Designing a minibinder against a putative gamma-glutamylcyclotransferase

Target, a putative gamma-glutamylcyclotransferase from Arthrodermataceae: MAEQTKSHIADPPTGLYFFYGTLMDPTLLVQLLHLDKLPDLRPASIKGYKFKLWGPYPALLDDEHDDSAVIEGAVYNVETVEHAHALANYETKNYTTGTTTAYYSDGQQPETGQVTIYVFAGNRSDLTEGDFNLERWMKMMGRGKVLDDLAAKKAGSAKKPESS

Starting binder, 88 residues: QKKEEEREKLLKKILDLMAEVGGAADNPEEFEKLMKKLESLISKIEELASDNEENGPLPLMFPKEQAVTLFKLKQKFAKFKKEKKKKQ

In silico complex, binder last:
Amino acid sequence: MAEQTKSHIADPPTGLYFFYGTLMDPTLLVQLLHLDKLPDLRPASIKGYKFKLWGPYPALLDDEHDDSAVIEGAVYNVETVEHAHALANYETKNYTTGTTTAYYSDGQQPETGQVTIYVFAGNRSDLTEGDFNLERWMKMMGRGKVLDDLAAKKAGSAKKPESS
Amino acid sequence: QKKEEEREKLLKKILDLMAEVGGAADNPEEFEKLMKKLESLISKIEELASDNEENGPLPLMFPKEQAVTLFKLKQKFAKFKKEKKKKQ
């Protein structure tokens, strides 16, 4: 209770969040937010952020700009303050929130919108060059079976009349 | 409930071992031994998760800072293995 509200962000916003790293794993969202089922996220991109790595995690810099950069990700609607705090705690004090415009790529309306993002707020000397790969991260963290199960559901979702 | 208790004990062992590996920085033989043990424990997390028949107990989540530590240790171990190969 009190420990869950000890995030470094006193009043993290609810609403639309753009994820570009590990939070694109829907099973991680289920675990963190105690969801009843796998959430659907809308694919989208954002522009202009310089990309680095903090260990295996992607890290966007908000005090540097790269007009040619496009960051692919997905948008999720954070419905409660409790969920917003859970995400903030997961991200740690090495990240903080900002806002930007997301450009959706799924052909649905709206095609753009304001979103909250997590940007790096830790020690810049800890950052390295490289790319982020969700599957590699999942395997490193013992989530390989989860990855296989998600792939199986995706391959069979159109033909299986199973309830969730 | 026994399964969840086992998972929590395993995570604690992994976190304790990661701290122990950090303390072995000046002892290559001990570092290698501890890293092999750590990799073995990590693979057991995956085995425990695969026993789920549905979206029941999901795999244990690492706190992000500990995952960064694990990542750095794995990189150091990869370099260690390369250097050992060159000496052979």
């Amino acid at each position: 209770m009190a420990e869950q509200t000890k995030s470094h962000i006193a009043d993290p916003p609810t609403g639309l969040y753009f994820f570009y790293g590990t939070l694109m794993d829907p099973t991680l969202l289920v675990q963190l937010l105690h969801l009843d089922k796998l959430p659907d996220l809308r694919p989208a991109s954002i522009k202009g952020y310089k990309f680095k790595l903090w260990g295996p995690y992607p890290a966007l810099l908000d005090d540097e700009h790269d007009d040619s950069a496009v960051i692919e990700g997905a948008v999720y609607n954070v419905e409660t303050v409790e969920h917003a705090h859970a995400l903030a705690n997961y991200e740690t004090k090495n990240y903080t929130t900002g806002t930007t415009t997301a450009y959706y790529s799924d052909g649905q309306q709206p095609e753009t919108g304001q979103v909250t993002i997590y940007v790096f707020a830790g020690n810049r000397s800890d950052l390295t060059e490289g790319d982020f790969n969700l599957e590699r991260w999942m395997k490193m963290m013992g989530r390989g079976k989860v990855l296989d199960d998600l792939a199986a559901k995706k391959a069979g979702s159109a033909k299986k009349p199973e309830s969730s | 409930q026994k399964k969840e208790e086992e998972r929590e004990k395993l995570l604690k062992k992994i976190l304790d071992l990661m701290a122990e590996v950090g303390g072995a920085a000046d002892n290559p033989e001990e570092f290698e031994k501890l890293m092999k043990k750590l990799e073995s424990l990590i693979s057991k997390i995956e085995e425990l998760a695969s026993d789920n028949e549905e979206n029941g107990p999901l795999p244990l989540m690492f706190p992000k800072e500990q995952a960064v530590t694990l990542f750095k240790l794995k990189q150091k171990f990869a370099k260690f293995k390369k250097e050992k190969k060159k000496k052979q």

The target site includes aromatic Trp54, Tyr57 and Tyr90 alongside acidic Glu91, a helical patch at Leu28, Gln31 and Leu32, and the stretch from Trp137 to Val146. The binder presents its second and third helices and the loop joining them. Every structure and outcome here is a prediction, and none is a measurement. Each design is compared with the reference, the best so far, and only improvements are carried forward.

1. Q: In the binder, loop residue Asn55 grazes target Leu38, while on helix 3 Glu65 meets target Trp54 and Thr92, and Leu70 brushes Met140 and Met141. What follows from Asn55→Arg, Glu65→Pro and Leu70→Pro? A: Predicted binding is greatly reduced, and no reliable complex emerges. Proline lacks a backbone NH, so these prolines probably disrupt the helix.

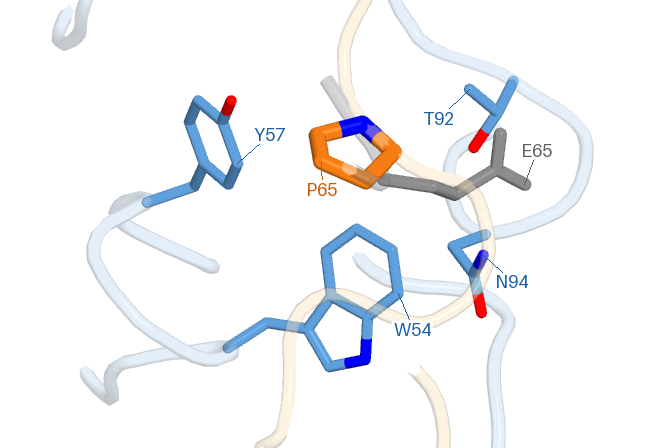
Glu65→Pro near target Trp54, Tyr57, Thr92 and Asn94, with the old side chain gray, the new orange and the target blue. Each close-up shows one of several predicted models, with close polar atoms joined by dashes; the discussion ignores those that don't recur across predictions.

2. Q: Binder Lys64 lies against target Trp54, Tyr57 and Tyr90 and salt-bridges Glu91. Binder Phe71 covers target Gly55, Pro56 and Met140, and binder Ile45 skims Gly142. What about Ile45→Val, Lys64→Arg and Phe71→Leu? A: They are expected to hurt badly. The binder cannot be placed with confidence, so contacts offer no explanation, though arginine's broader tip may fit poorly.

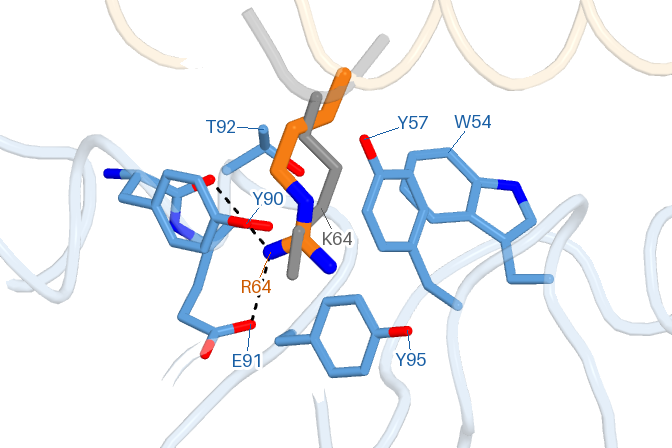
Lys64→Arg among target Trp54, Tyr57, Tyr90 and Glu91.

3. Q: On helix 2, binder Glu46 touches target Gly142 and hydrogen-bonds to Gly144's backbone. Binder Pro59 meets target Arg143 and Val146, its backbone bonding to Gln31. How do Glu46→Asp, Pro59→Met and Phe71→Leu fare? A: Predicted binding is reduced. The placement is again uncertain, and no single change can be blamed.

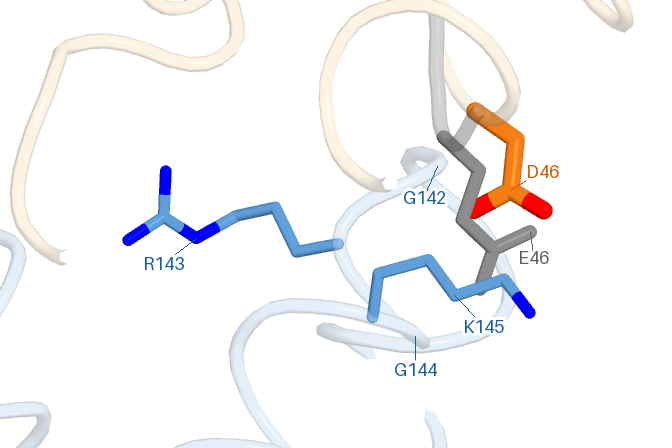
Glu46→Asp beside target Gly142, Arg143, Gly144 and Lys145.

4. Q: Binder Ser50 touches target Lys145, and binder Leu60 grazes Met141. What do Ser50→Tyr, Pro59→Tyr and Leu60→Ile do? A: Predicted binding is essentially unchanged. Tyr50 adds target Asp149, Tyr59 adds Thr27 but loses the backbone bond to Gln31, and Ile60 stays peripheral. Gains and losses may cancel.

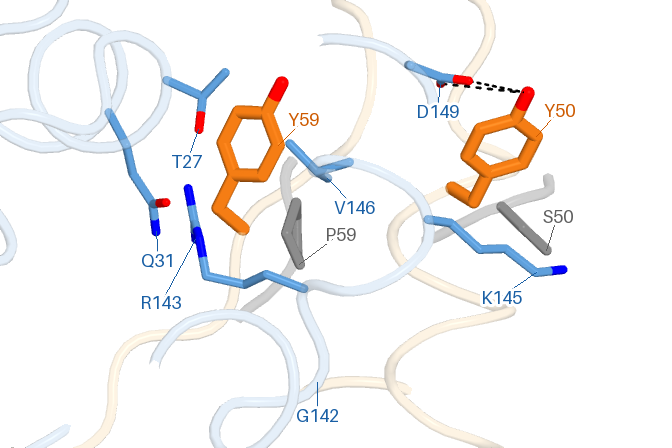
Pro59→Tyr and Ser50→Tyr with target Thr27, Gln31, Arg143, Lys145 and Asp149.

5. Q: Suppose the binder's helix 3 takes Lys64→Asn in the aromatic cluster, Leu70→Tyr near the target's methionines and Phe71→His over target Pro56? A: Predicted binding is sharply reduced, with no dependable docking. Short, neutral asparagine cannot reproduce lysine's salt bridge, which is one possible cause.

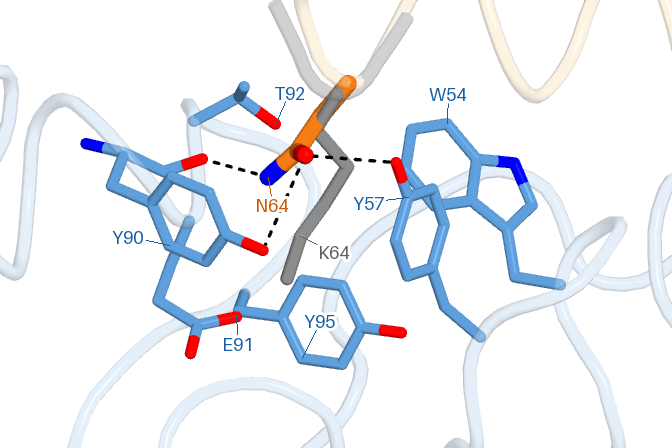
Lys64→Asn among target Trp54, Tyr57, Tyr90 and Glu91.

6. Q: Binder Leu58 rests on target Val30 and Gln31. What happens with Leu58→Val, Lys64→Leu and Phe71→Tyr? A: The combination is expected to hurt. The binder shifts, Val58 only brushes target Gln31, and Tyr71 keeps the old ring's partners. Leu64 fills the aromatic cluster but cannot pair with target Glu91, suggesting that charge matters there.

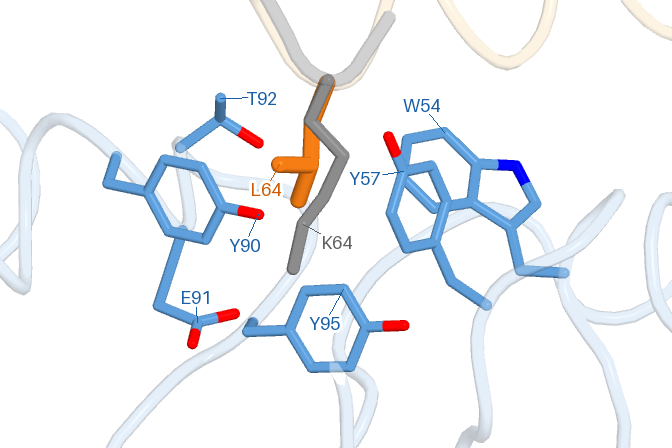
Lys64→Leu among target Trp54, Tyr57, Tyr90 and Glu91.

7. Q: Binder Ala67, on helix 3, touches target Tyr57 and Met141. What if Ala67→Ile joins Ser50→Gly, Leu58→Phe and Phe71→Asp? A: Predicted binding stays about level. In a shifted pose, Phe58 finds target Met141 and Ile67 meets Pro56 and Tyr57, while Gly50 loses contact and Asp71 gives up Met140. This may be another even trade.

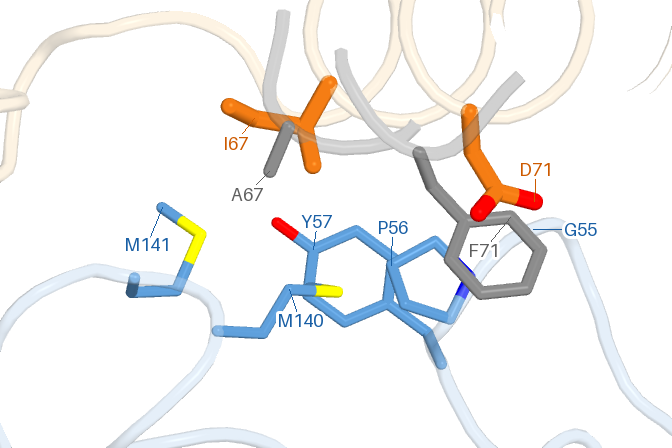
Ala67→Ile and Phe71→Asp with target Gly55, Pro56, Tyr57, Met140 and Met141.

8. Q: Binder Pro57, in the loop, has no steady partner. What comes of Pro57→Gly with Glu46→Met, beside target Gly142, and Ala67→Leu? A: Predicted binding is improved, giving a new reference. The binder resettles with Met46 and Leu67 both against target Met141, and its Lys72 salt-bridges Asp126. Burying methionine among nonpolar side chains plausibly helps, and glycine may let the loop adjust.

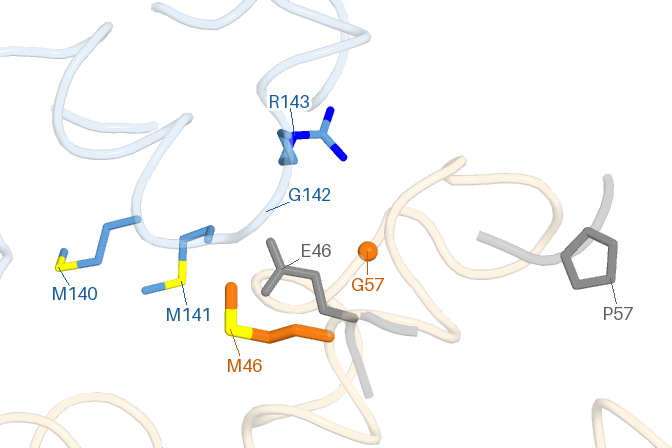
Glu46→Met and Pro57→Gly near target Met140, Met141, Gly142 and Arg143, with the old binder laid onto the new pose.

9. Q: Binder Pro59 now contacts target Trp137, Met141 and Arg143, and binder Leu60 meets Leu28, Gln31 and Tyr90. Binder Glu65 touches target Trp54 and Thr92 and hydrogen-bonds to Asn94. What of Pro59→Gly, Leu60→Val and Glu65→Leu? A: These are expected to hurt. The smaller loop residues make only glancing contact and Leu65 loses the hydrogen bond, either of which could be responsible.

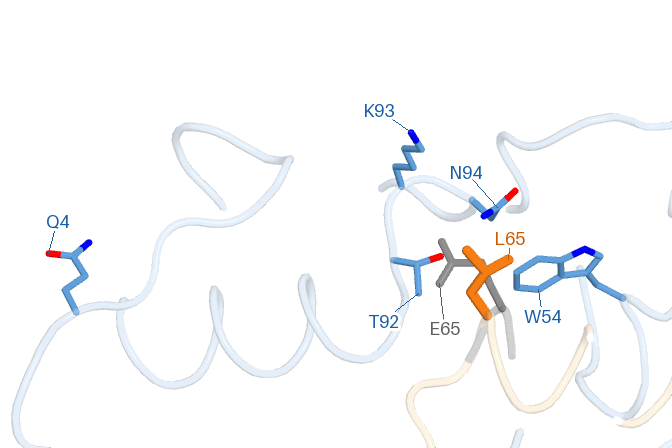
Glu65→Leu near target Trp54, Thr92, Lys93 and Asn94.

10. Q: Binder Phe71 now covers just target Gly55 and Pro56. What does Phe71→Tyr do alone? A: It is expected to help, and it enters the reference. The longer side chain reaches target Met140, and binder Leu58 gains a backbone-to-backbone hydrogen bond with Met141, so the benefit may be partly indirect. Design 6 carried the same change, perhaps masked by its companions.

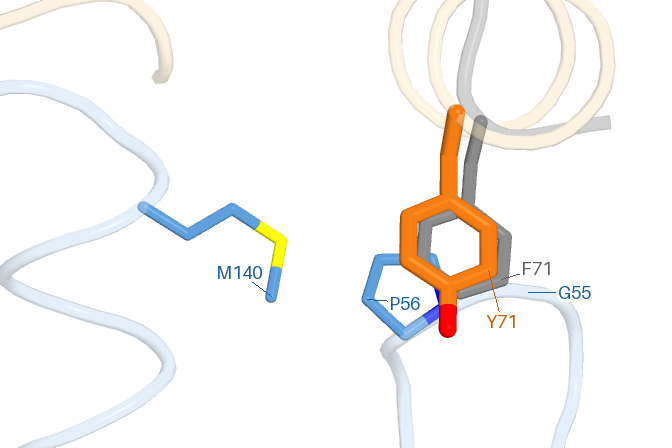
Phe71→Tyr beside target Gly55, Pro56 and Met140.

11. Q: Binder Ile42, on helix 2, makes no lasting target contact. Does Ile42→His matter? A: Predicted binding is virtually unchanged. Histidine finds no partner either, as fits a position outside the interface.

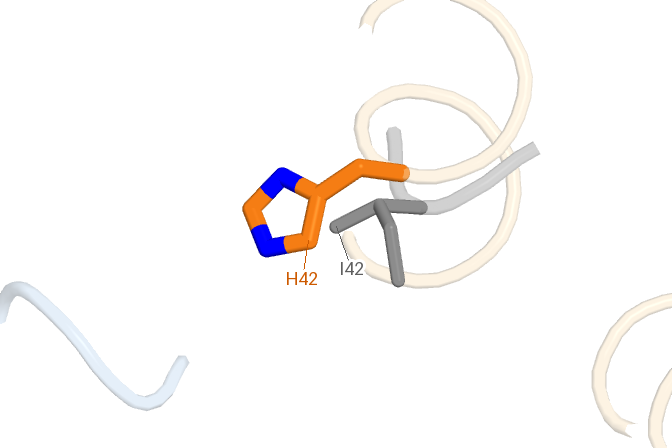
Ile42→His, with no target residue close enough to draw.

12. Q: Binder Asn55 skims target Gln31, binder Gly57 skims Met141 through Arg143, and binder Lys64 retains its salt bridge. How do Asn55→His, Gly57→Leu and Lys64→His fare? A: A large loss of binding is predicted. His55 and His64 both form hydrogen bonds, but the bridge to target Glu91 disappears, as does binder Leu58's backbone bond. The new bonds apparently cannot compensate.

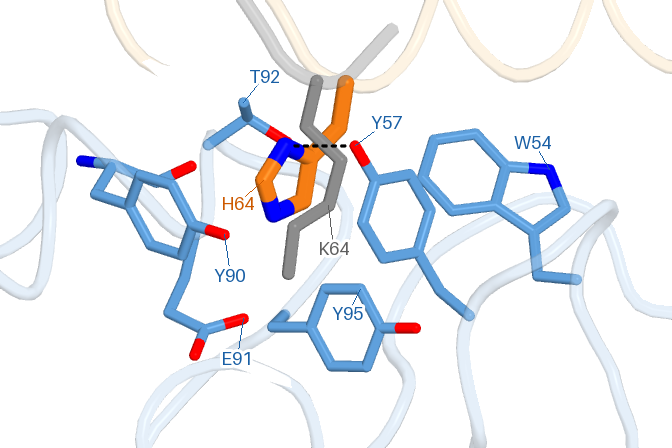
Lys64→His among target Trp54, Tyr57, Tyr90 and Glu91.

13. Q: Binder Gly56 makes a backbone hydrogen bond to target Arg143, binder Leu60 touches Gln31 and Leu32, and binder Lys72 pairs with Asp126. What follows from Asn55→Gly, Gly56→Lys, Leu60→Phe and Lys72→Asn? A: Predicted binding is improved, and all four join the reference. Lys56 keeps the backbone bond and leans on target Gln31, while Phe60 extends to Leu28. Fuller coverage of this helix may outweigh the lost bridge to Asp126.

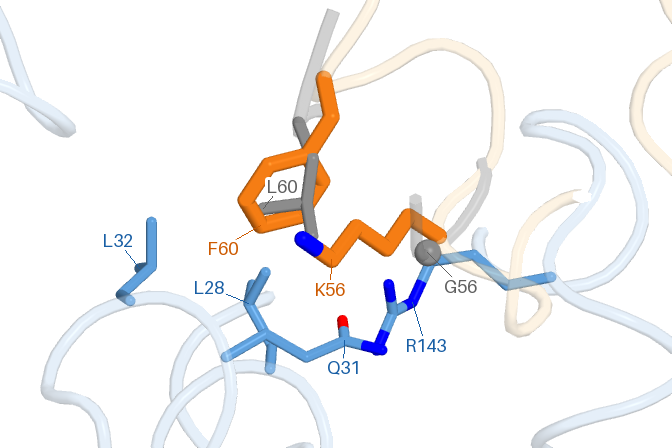
Leu60→Phe and Gly56→Lys with target Leu28, Gln31, Leu32 and Arg143.

14. Q: Binder Ser40 and Asn52 have no steady partners, while binder Tyr71 covers target Gly55, Pro56 and Met140. What about Ser40→Lys, Asn52→Asp and Tyr71→His? A: Together they are expected to help, and the reference takes them. Lys40 stays clear of the target, Asp52 edges toward its oppositely charged Lys145, and His71 keeps Gly55 and Pro56 but not Met140. The contacts do not clearly explain the gain.

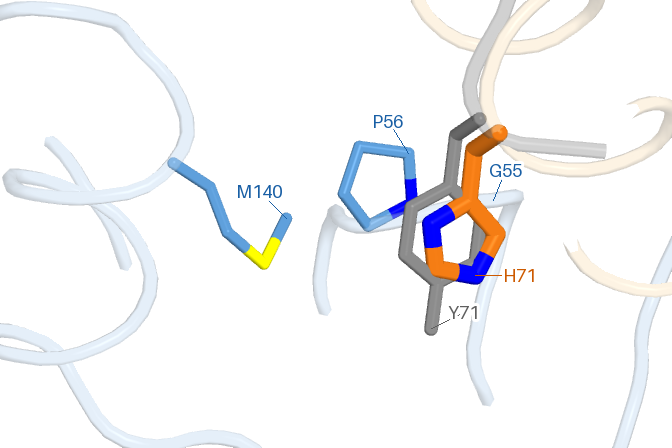
Tyr71→His beside target Gly55, Pro56 and Met140.

15. Q: Binder Met46 and Leu67 touch target Met141, with Met46 also on Gly142, and binder Phe60 spans Leu28, Gln31 and Leu32. What do Met46→Leu, Phe60→Leu and Leu67→Ile do? A: Predicted binding is reduced. Leu60 keeps the same partners and Ile67 adds target Tyr57, but Leu46 hardly reaches, and binder Lys64 loses a hydrogen bond to Tyr90's backbone. Shape seems to matter even among nonpolar residues.

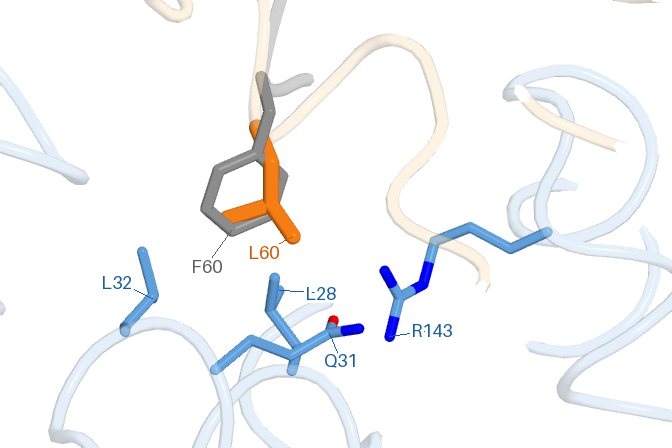
Phe60→Leu with target Leu28, Gln31, Leu32 and Arg143.

16. Q: Binder Pro59 nestles against target Trp137, Met141 and Arg143. What does Pro59→Leu do alone? A: It is expected to hurt severely. Leucine merely brushes target Met141, so proline's compact, rigid ring probably suits this spot. Tyrosine was tolerated in design 4, but in company and before the binder resettled.

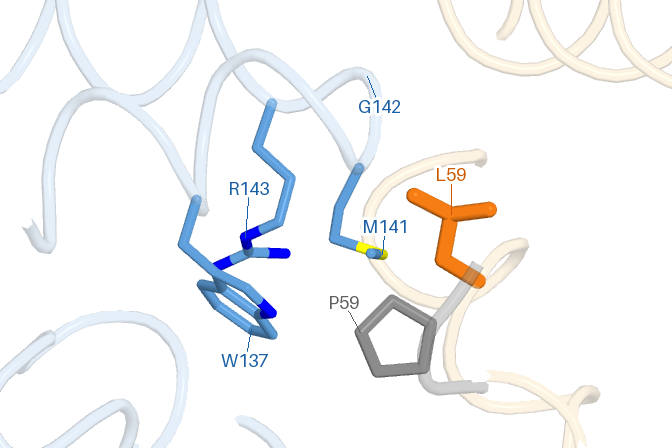
Pro59→Leu near target Trp137, Met141, Gly142 and Arg143.

17. Q: Binder Leu58 holds target Met141 through side chain and backbone, and binder Val68 lies on Trp54 and Tyr57. What comes of Leu58→Asn, Leu67→Ile and Val68→Asn? A: Predicted binding is heavily reduced. The binder shifts and Asn58 leaves target Met141, while Asn68 bonds to target Gly55's backbone but loses Tyr57. Polar amides probably suit these nonpolar surfaces poorly.

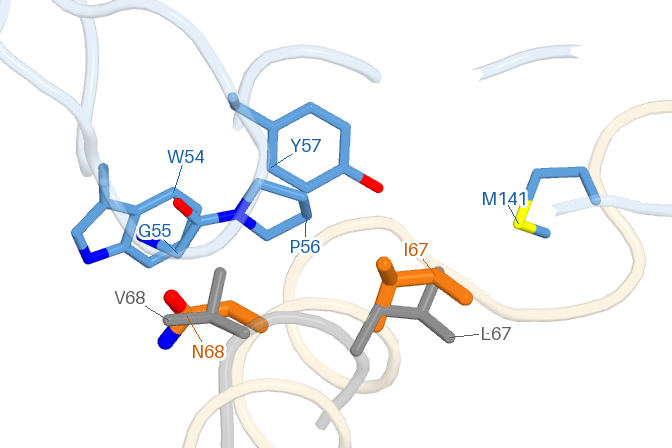
Val68→Asn and Leu67→Ile with target Trp54, Gly55, Pro56, Tyr57 and Met141.

18. Q: Binder Gly55 and Gly57 lightly touch the target around Arg143, and binder Met46 rests on Met141 and Gly142. What happens with Met46→Tyr, Gly55→Ile and Gly57→Tyr? A: They are expected to hurt greatly. Tyr46 bonds to target Met140's backbone and Tyr57 reaches Leu28, Trp137 and Arg143, yet backbone bonds from binder Glu54 to Gln31 and binder Leu58 to Met141 vanish. Bulk in place of glycine may distort the loop.

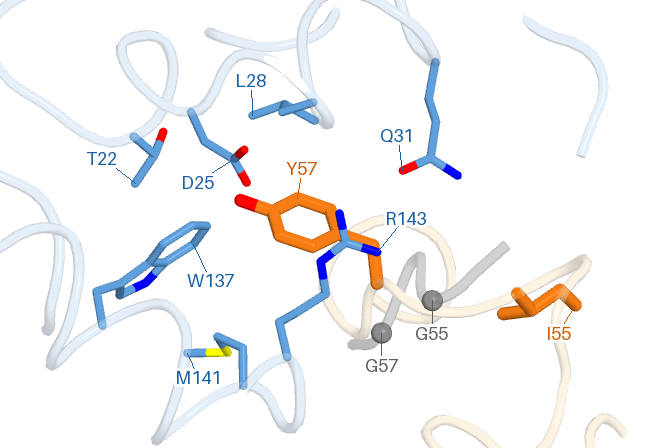
Gly57→Tyr and Gly55→Ile with target Leu28, Gln31, Trp137, Met141 and Arg143.

The best overall is design 14, which also carries the changes from designs 8, 10 and 13. Its predicted binding is greatly improved over the start, with a confidently modelled interface.

Final binder: QKKEEEREKLLKKILDLMAEVGGAADNPEEFEKLMKKLEKLISKIMELASDDEEGKGLPFMFPKEQLVTLHNLKQKFAKFKKEKKKKQ

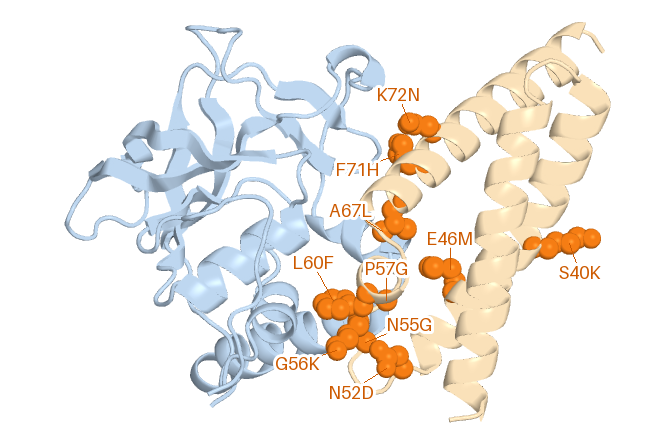
The final complex, with the target pale blue, the binder pale orange and side chains that differ from the start as orange spheres.

What does this target want? The predictions favor nonpolar binder residues around target Met141, supplied by Met46, Leu58, Pro59 and Leu67, with Phe60 across target Leu28, Gln31 and Leu32. They favor a binder loop with glycines at 55 and 57 and backbone hydrogen bonds to target Gln31, Met141 and Arg143. On helix 3, they favor Lys64 crossing the aromatic cluster to target Glu91, Glu65 bonding to Asn94, Val68 on Trp54 and Tyr57, and tyrosine or histidine at 71 over target Gly55 and Pro56.

They argue against prolines within helix 3, replacing Lys64, bulk at the loop glycines and polar residues at 58 and 68. Most of these preferences are inferred from grouped changes. Only the gain from Phe71→Tyr, the cost of Pro59→Leu and the neutrality of Ile42→His are seen in isolation.